# Nanobody design against an HTH cro/C1-type protein from Rhodobacterales

Target sequence: MKNAETSTNDKYPYAEIGRRLRVLRETTGMNKADYAAICGYNYTRYINWESGHRRMMPDDAIILCEKFGVTLDFIYRGIEAQLPHSLLIAMSSKPRDKATKMSNETPE

Starting nanobody: QVQLVESGGGLVQAGGSLRLSCAASGFTVSSYNMYWYRQAPGKEREWVAAILVASGSLEYADSVKGRFTISRDNAKNTVYLQMNSLKPEDTAVYYCYVFISEGYWGQGTQVTVSA

Here is the predicted structure of the unmutated complex.
Amino acid sequence: MKNAETSTNDKYPYAEIGRRLRVLRETTGMNKADYAAICGYNYTRYINWESGHRRMMPDDAIILCEKFGVTLDFIYRGIEAQLPHSLLIAMSSKPRDKATKMSNETPE
Amino acid sequence: QVQLVESGGGLVQAGGSLRLSCAASGFTVSSYNMYWYRQAPGKEREWVAAILVASGSLEYADSVKGRFTISRDNAKNTVYLQMNSLKPEDTAVYYCYVFISEGYWGQGTQVTVSA
Repeated sequence: MKNAETSTNDKYPYAEIGRRLRVLRETTGMNKADYAAICGYNYTRYINWESGHRRMMPDDAIILCEKFGVTLDFIYRGIEAQLPHSLLIAMSSKPRDKATKMSNETPE
Repeated sequence: QVQLVESGGGLVQAGGSLRLSCAASGFTVSSYNMYWYRQAPGKEREWVAAILVASGSLEYADSVKGRFTISRDNAKNTVYLQMNSLKPEDTAVYYCYVFISEGYWGQGTQVTVSA
């Protein structure tokens, strides 16, 4: 029995992917509608990817790789090696607030 | 000290042309994606054009495609927006934008297209 608290983020299971997508978009200054349009995405699909409600599929992720020089490893796994310099800086100043200091990256 | 200074705006009749300049300092324009935006009175700021470093592509909003051209001159560290076949709905303040460690906007230059 167990009301195990197993599903604290079931609504947004891809939130980490979504966050990286959002940071990438924010470097452009674009709102979601303009950004989806420049990438050739359906708007509703894009907002679901950015929120983490749904996972972006590889064919759609490759469009971002071609346009912005990001990698599939960045999008899906968060690996920041080989990113364009400006995006690497943007990820370093990511919006994770100050709830703690900038060592908010894995407390482990 | 990142700074972006737009110039070249003015009043022009419909069908006319203008070239906007965005003089950059504190960074090299060839190393970063560069964007043009515009904001008409009472409207939200909207994207107009971009030059993307990784792909080398030039991108345009549908409303300006075929009429506007973004370019850069690396020796002058300047980005341009050539605007042809101007229409009254192109009337707006035009801004250039870059993201480095954060987003930077220029002060804007007014473009007014009379019917």

The target is an HTH cro/C1-type domain-containing protein, or possibly one domain of it. In the starting model, the nanobody's Tyr35, Tyr37, Trp47 and Tyr97 gather around target residues Thr27 to Met30, with Trp47 also reaching Asp34 and Ile38. CDR2 lies against the target's Lys67 and Phe68, while parts of CDR1 and CDR3 meet the helix carrying Ser86, Ile89 and Ala90.

All structures and binding outcomes here are computed predictions, with no assay behind them. Numbering is sequential along each chain rather than by an antibody scheme. Every replacement is in the nanobody, and each design is compared with the best so far, called the working design.

## CDR2 and CDR3 contacts

With L52D/Y97N, the modelled interface deteriorates sharply, and no reliable pose emerges. Leu52 originally rests on the target's Lys67 and Phe68, while Tyr97 lies on Thr28 and Gly29 and hydrogen-bonds to the Thr27 backbone. Putting a carboxylate against a phenyl ring is plausibly costly, but this design cannot separate the two replacements.

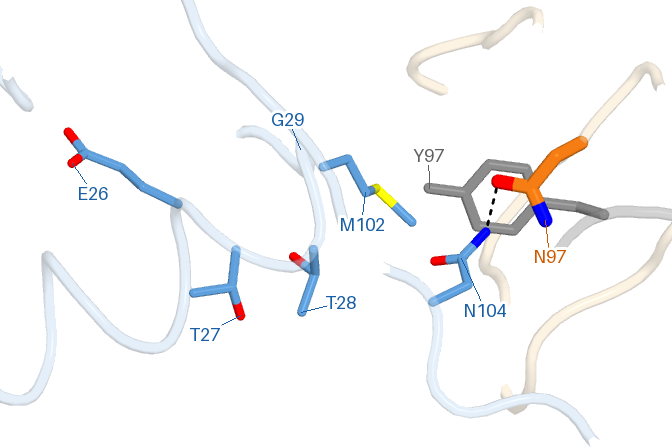
Y97N near target Thr27, Thr28 and Gly29, with the old side chain in gray, the new one in orange and target residues in blue. Dashes in these pictures mark polar contacts in a single prediction; the text counts only contacts that most of the models share.

The predicted effect of E102Q is neutral. Glu102 in CDR3 has no stable partner, whereas glutamine touches the target's Lys98 and hydrogen-bonds to Asn104. These contacts near the end of the target chain appear to add little, and the starting nanobody remains the working design.

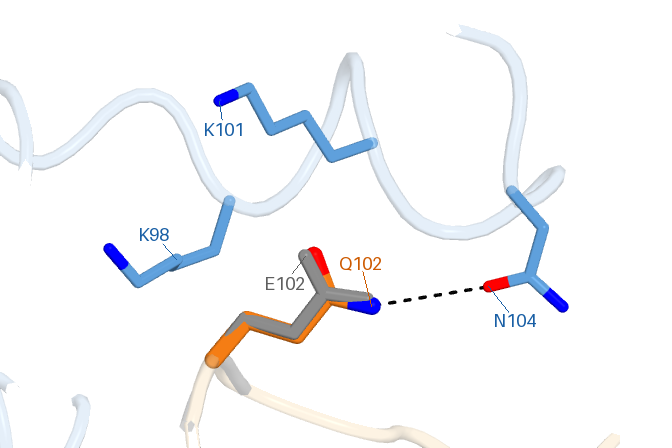
E102Q with target Lys98, Lys101 and Asn104, the old binder overlaid on the new pose.

A54I/I100L has a negative predicted effect. Ala54 sits on the target's Phe68, and isoleucine extends that contact to Gly69 and Pro84. In CDR3, Ile100 only grazes Ser86 and Ile89, and leucine does likewise while also brushing Ala90. The contacts do not explain the loss or show which replacement causes it.

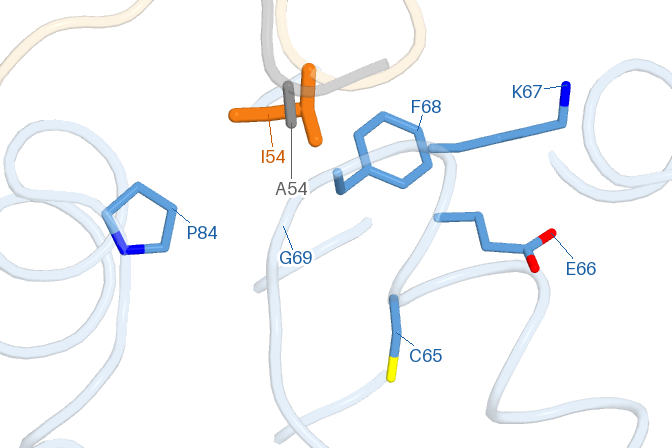
A54I beside target Phe68, Gly69 and Pro84.

L52A alone makes the modelled interface deteriorate severely, leaving no dependable pose. Alanine lacks the reach with which leucine covers the target's Lys67 and Phe68. This suggests that nonpolar bulk here helps anchor CDR2, and that losing Leu52 could have been enough to undo L52D/Y97N.

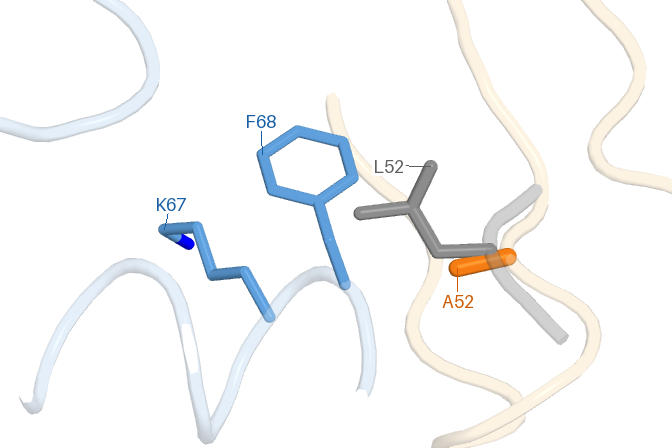
L52A overlaid on the earlier design's pose, with target Lys67 and Phe68.

## Around the target's Thr27 to Met30

For Y35K, the predicted effect is strongly negative, and the nanobody cannot be placed with confidence. The ring of Tyr35 in CDR1 lies against the target's Thr28 and Met30. Lysine probably serves poorly because it gives up that flat surface and brings a charge into a sheltered spot.

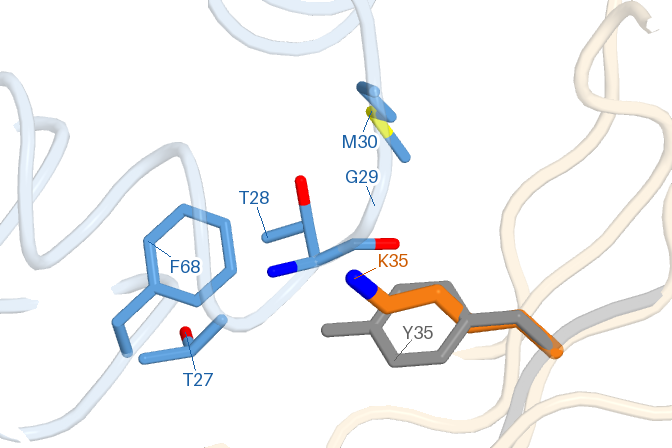
Y35K overlaid on the earlier design's pose, near target Thr28, Gly29 and Met30.

Y97D leaves the modelled interface about level. The tyrosine's contacts with target Thr27 to Gly29 give way to a salt bridge with Arg96, and the pose shifts. The backbones of the nanobody's Ser31 and Ser101 gain hydrogen bonds to Ser86 and Ser93 respectively, and Phe99 meets Arg96, but Tyr37 loses its bond to the Met30 backbone. Gains and losses seem to cancel, and Tyr97 stays.

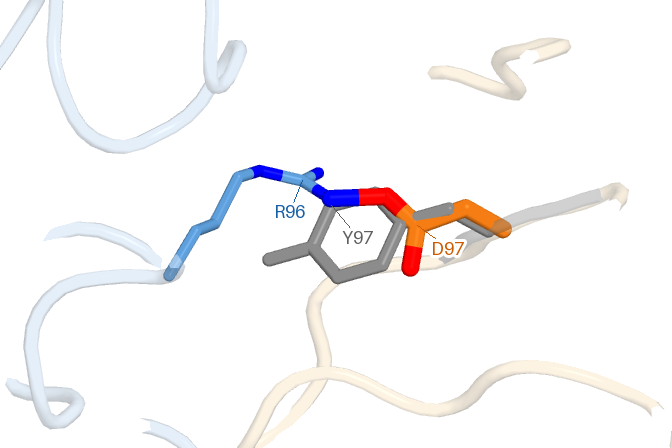
Y97D with target Arg96, the old binder overlaid on the new pose.

## The helix at Ser86 and the neighbouring core

I100T also has a neutral predicted effect and is not kept. Like isoleucine, threonine only skims the target's Ser86 and Ile89, so this CDR3 position seems to have little need of a hydrophobic side chain.

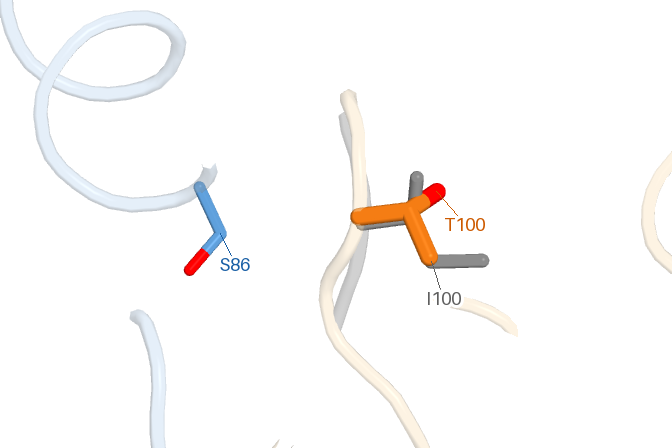
I100T near target Ser86.

The modelled interface deteriorates with L52W/F99Y. Tryptophan retains the target's Phe68 but exchanges Lys67 for Thr28 and Ile38, while Tyr99 lies on Thr27 and Ala90 just as phenylalanine does. The indole may be too large, or the added hydroxyl poorly accommodated; neither is tested alone.

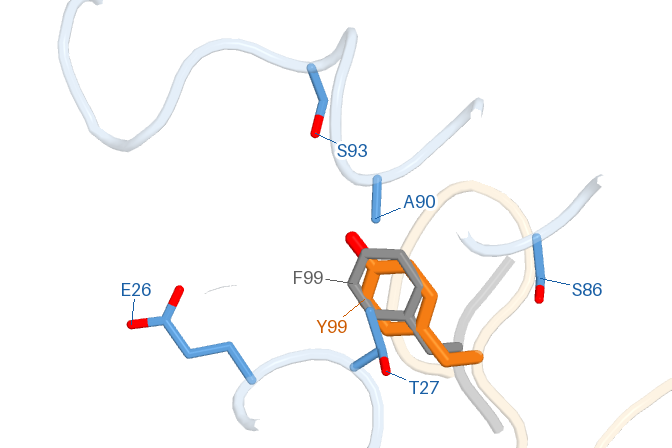
F99Y with target Thr27, Ala90 and Ser93.

Y35F improves the modelled interface and enters the working design. Phenylalanine keeps the contacts with the target's Thr28 and Met30 and sheds a hydroxyl that shows no hydrogen bond to the target. The likely benefit is that the ring can be buried without stripping water from an unpaired polar group.

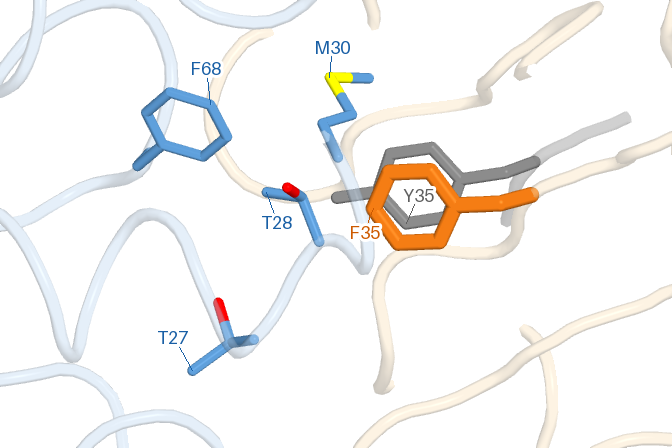
Y35F against target Thr28 and Met30.

Adding Y32L makes no appreciable difference to the prediction. Leucine rests on the target's Ser86 as tyrosine does, suggesting that this CDR1 contact does not require an aromatic ring. Tyr32 is retained.

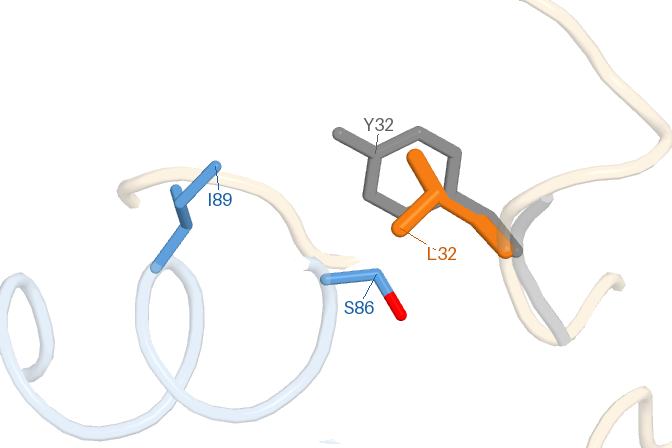
Y32L near target Ser86 and Ile89.

## The Lys67 edge and the Thr28 patch

The predicted effect of S55V is negative. Ser55 in CDR2 sits against the target's Lys67, whereas valine makes only glancing contact with Glu66, Lys67 and Gly69. The pose moves, and the nanobody's Trp47 loses Asp34. A small polar side chain may fit this edge better than a branched one.

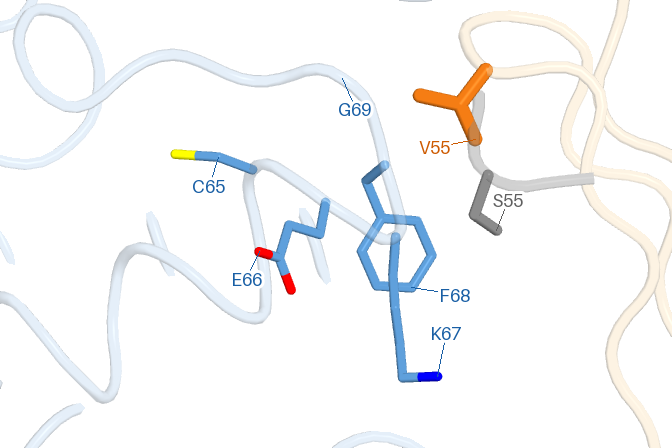
S55V beside target Glu66, Lys67 and Gly69.

Under F35Q, the modelled interface deteriorates drastically and no convincing pose remains. Glutamine removes the ring from the target's Thr28 and Met30. Since this neutral amide fares badly as lysine does, charge alone is unlikely to be the problem: the patch appears to want a nonpolar aromatic face.

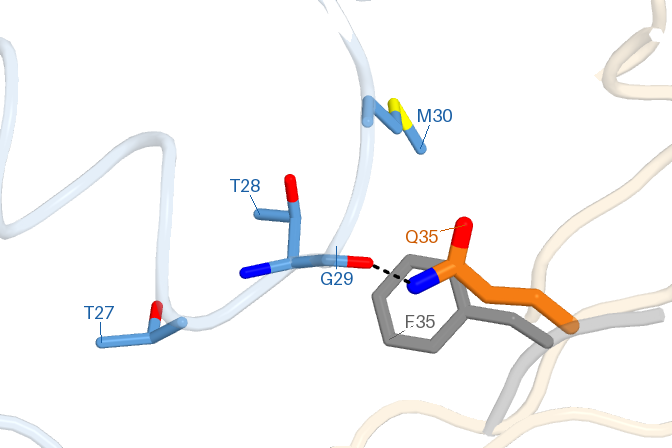
F35Q near target Thr28, Gly29 and Met30.

S55E/S101R produces a large negative predicted effect. Glu55 loses serine's contact with the target's Lys67 and finds no lasting partner, despite the opposite charges. Ser101 merely brushes Ile89 and Ser93, while arginine hydrogen-bonds to Ser92 and, through its backbone, to Ser93, which it also lies against. The pose shifts and Trp47 again leaves Asp34. The resemblance to S55V points toward position 55, though Arg101 may contribute.

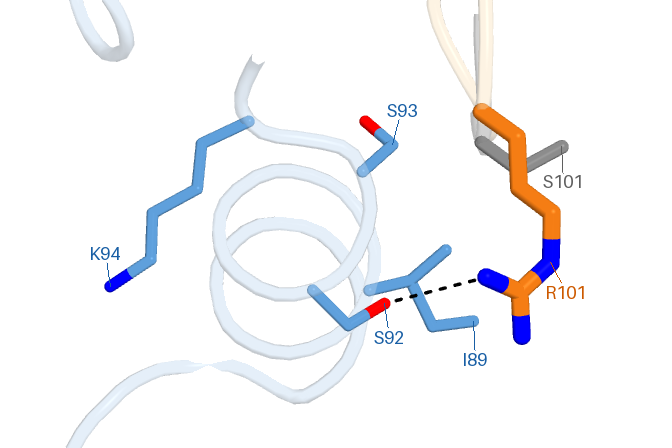
S101R with target Ile89, Ser92 and Ser93.

With Y97R/E102D, the predicted effect is negative and the pose shifts. Arginine gives up tyrosine's contact with the target's Thr28 and Gly29, and position 102 has no stable partner before or after. Unlike Asp97, Arg97 gains no compensating salt bridge, which may explain the difference, although E102D is not isolated.

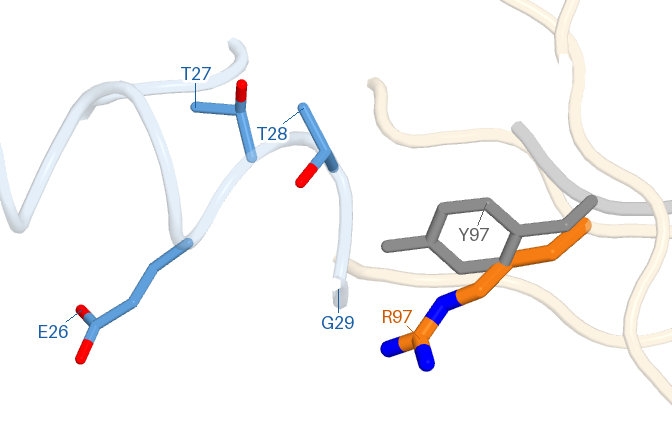
Y97R near target Thr27, Thr28 and Gly29.

## CDR2 at Lys67 and Phe68, and CDR3 at Ala90

A54G causes the modelled interface to deteriorate greatly. Without alanine's methyl group, the contact with the target's Phe68 becomes faint, as are those with Gly69 and Pro84. The pose moves and Trp47 parts from Asp34. Lost packing and a more flexible CDR2 backbone could both be responsible.

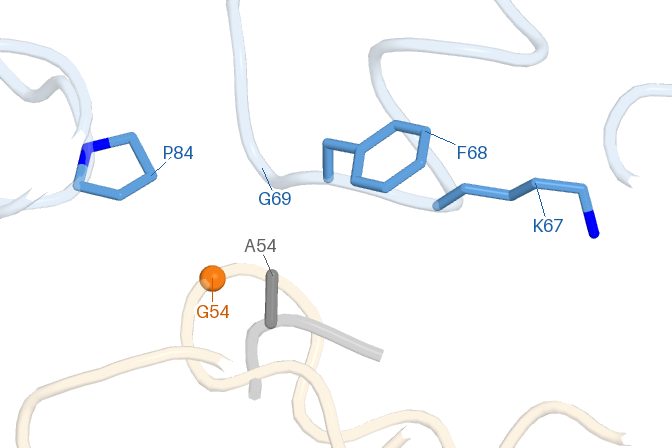
A54G near target Phe68, Gly69 and Pro84.

The predicted effect of A54H is positive, and it joins Y35F in the working design. Where alanine meets only the target's Phe68, histidine spreads across Glu66 to Gly69, and the nanobody's Ser31 gains a backbone hydrogen bond to Ser86. A flat, polar ring seems to suit this surface. Size alone may not suffice, given the loss with A54I/I100L.

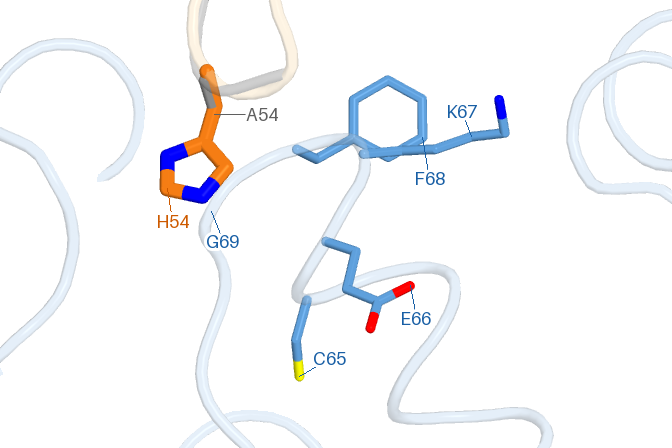
A54H alongside target Glu66, Lys67, Phe68 and Gly69.

S57D/F99Q improves the modelled interface further, and both replacements are kept. Ser57 hardly reaches the target's Lys67, but aspartate forms a salt bridge with it. Gln99 preserves phenylalanine's contacts with Thr27 and Ala90 and adds a hydrogen bond to Ser93. As the pose adjusts, the nanobody's Trp105 meets Met102 and His54 loses Glu66. Either new polar interaction could help, and their shares are unresolved.

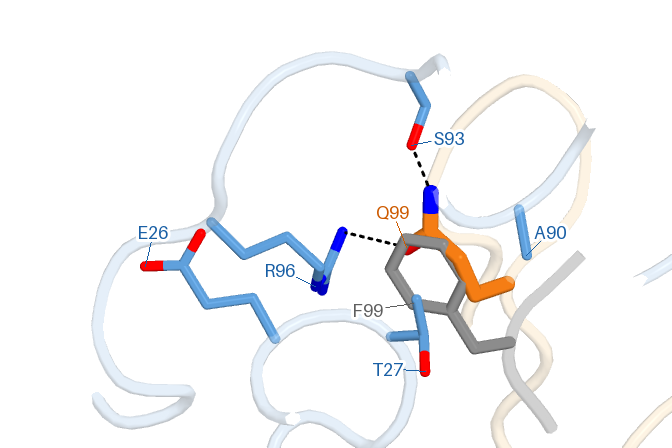
F99Q with target Thr27, Ala90 and Ser93.

## The resulting nanobody

The best design carries Y35F/A54H/S57D/F99Q. Its predicted interface is confident and greatly improved over the start.

Final nanobody: QVQLVESGGGLVQAGGSLRLSCAASGFTVSSYNMFWYRQAPGKEREWVAAILVHSGDLEYADSVKGRFTISRDNAKNTVYLQMNSLKPEDTAVYYCYVQISEGYWGQGTQVTVSA

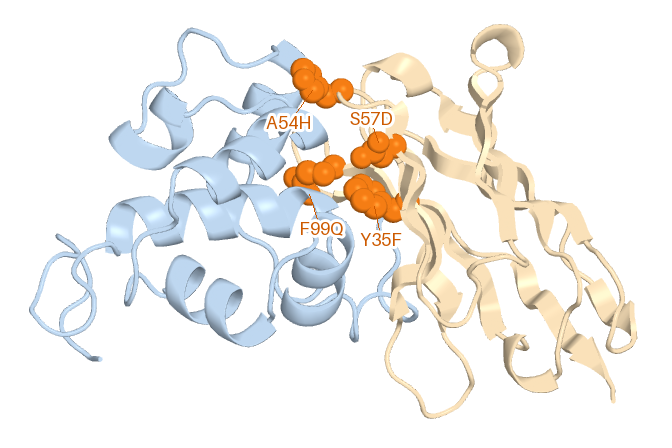
The final complex, with the target in pale blue, the nanobody in pale orange and side chains that differ from the start as orange spheres.

## What this target asks of a binder

The predictions favor an aromatic ring at nanobody position 35 against the target's Thr28 and Met30, with phenylalanine preferred to tyrosine. Framework residues surround it: Tyr37 hydrogen-bonds to the target backbone from Thr28 to Met30, and Trp47 covers Met30, Asp34 and Ile38. Neither is varied, so their importance is inferred from contacts.

At the target's Lys67 and Phe68, the models favor leucine at 52, histidine at 54 and serine at 55, which in the final pose hydrogen-bonds to the Lys67 backbone. Acidic side chains at 57 and 59 pair with Lys67. Glutamine at 99 links Thr27 to the helix at Ala90 and to Ser93, although its support comes only in combination with Asp57. Positions 32, 100 and 102 tolerate the single replacements tried, and 97 accepts aspartate in a shifted pose.

The predictions argue against lysine or glutamine at 35, alanine at 52, glycine at 54 and valine at 55. Paired replacements also cast doubt on aspartate or tryptophan at 52, glutamate at 55 and arginine at 97. New contacts at the margins are not expected to make up for disturbing the fit at Thr28, Met30, Lys67 and Phe68.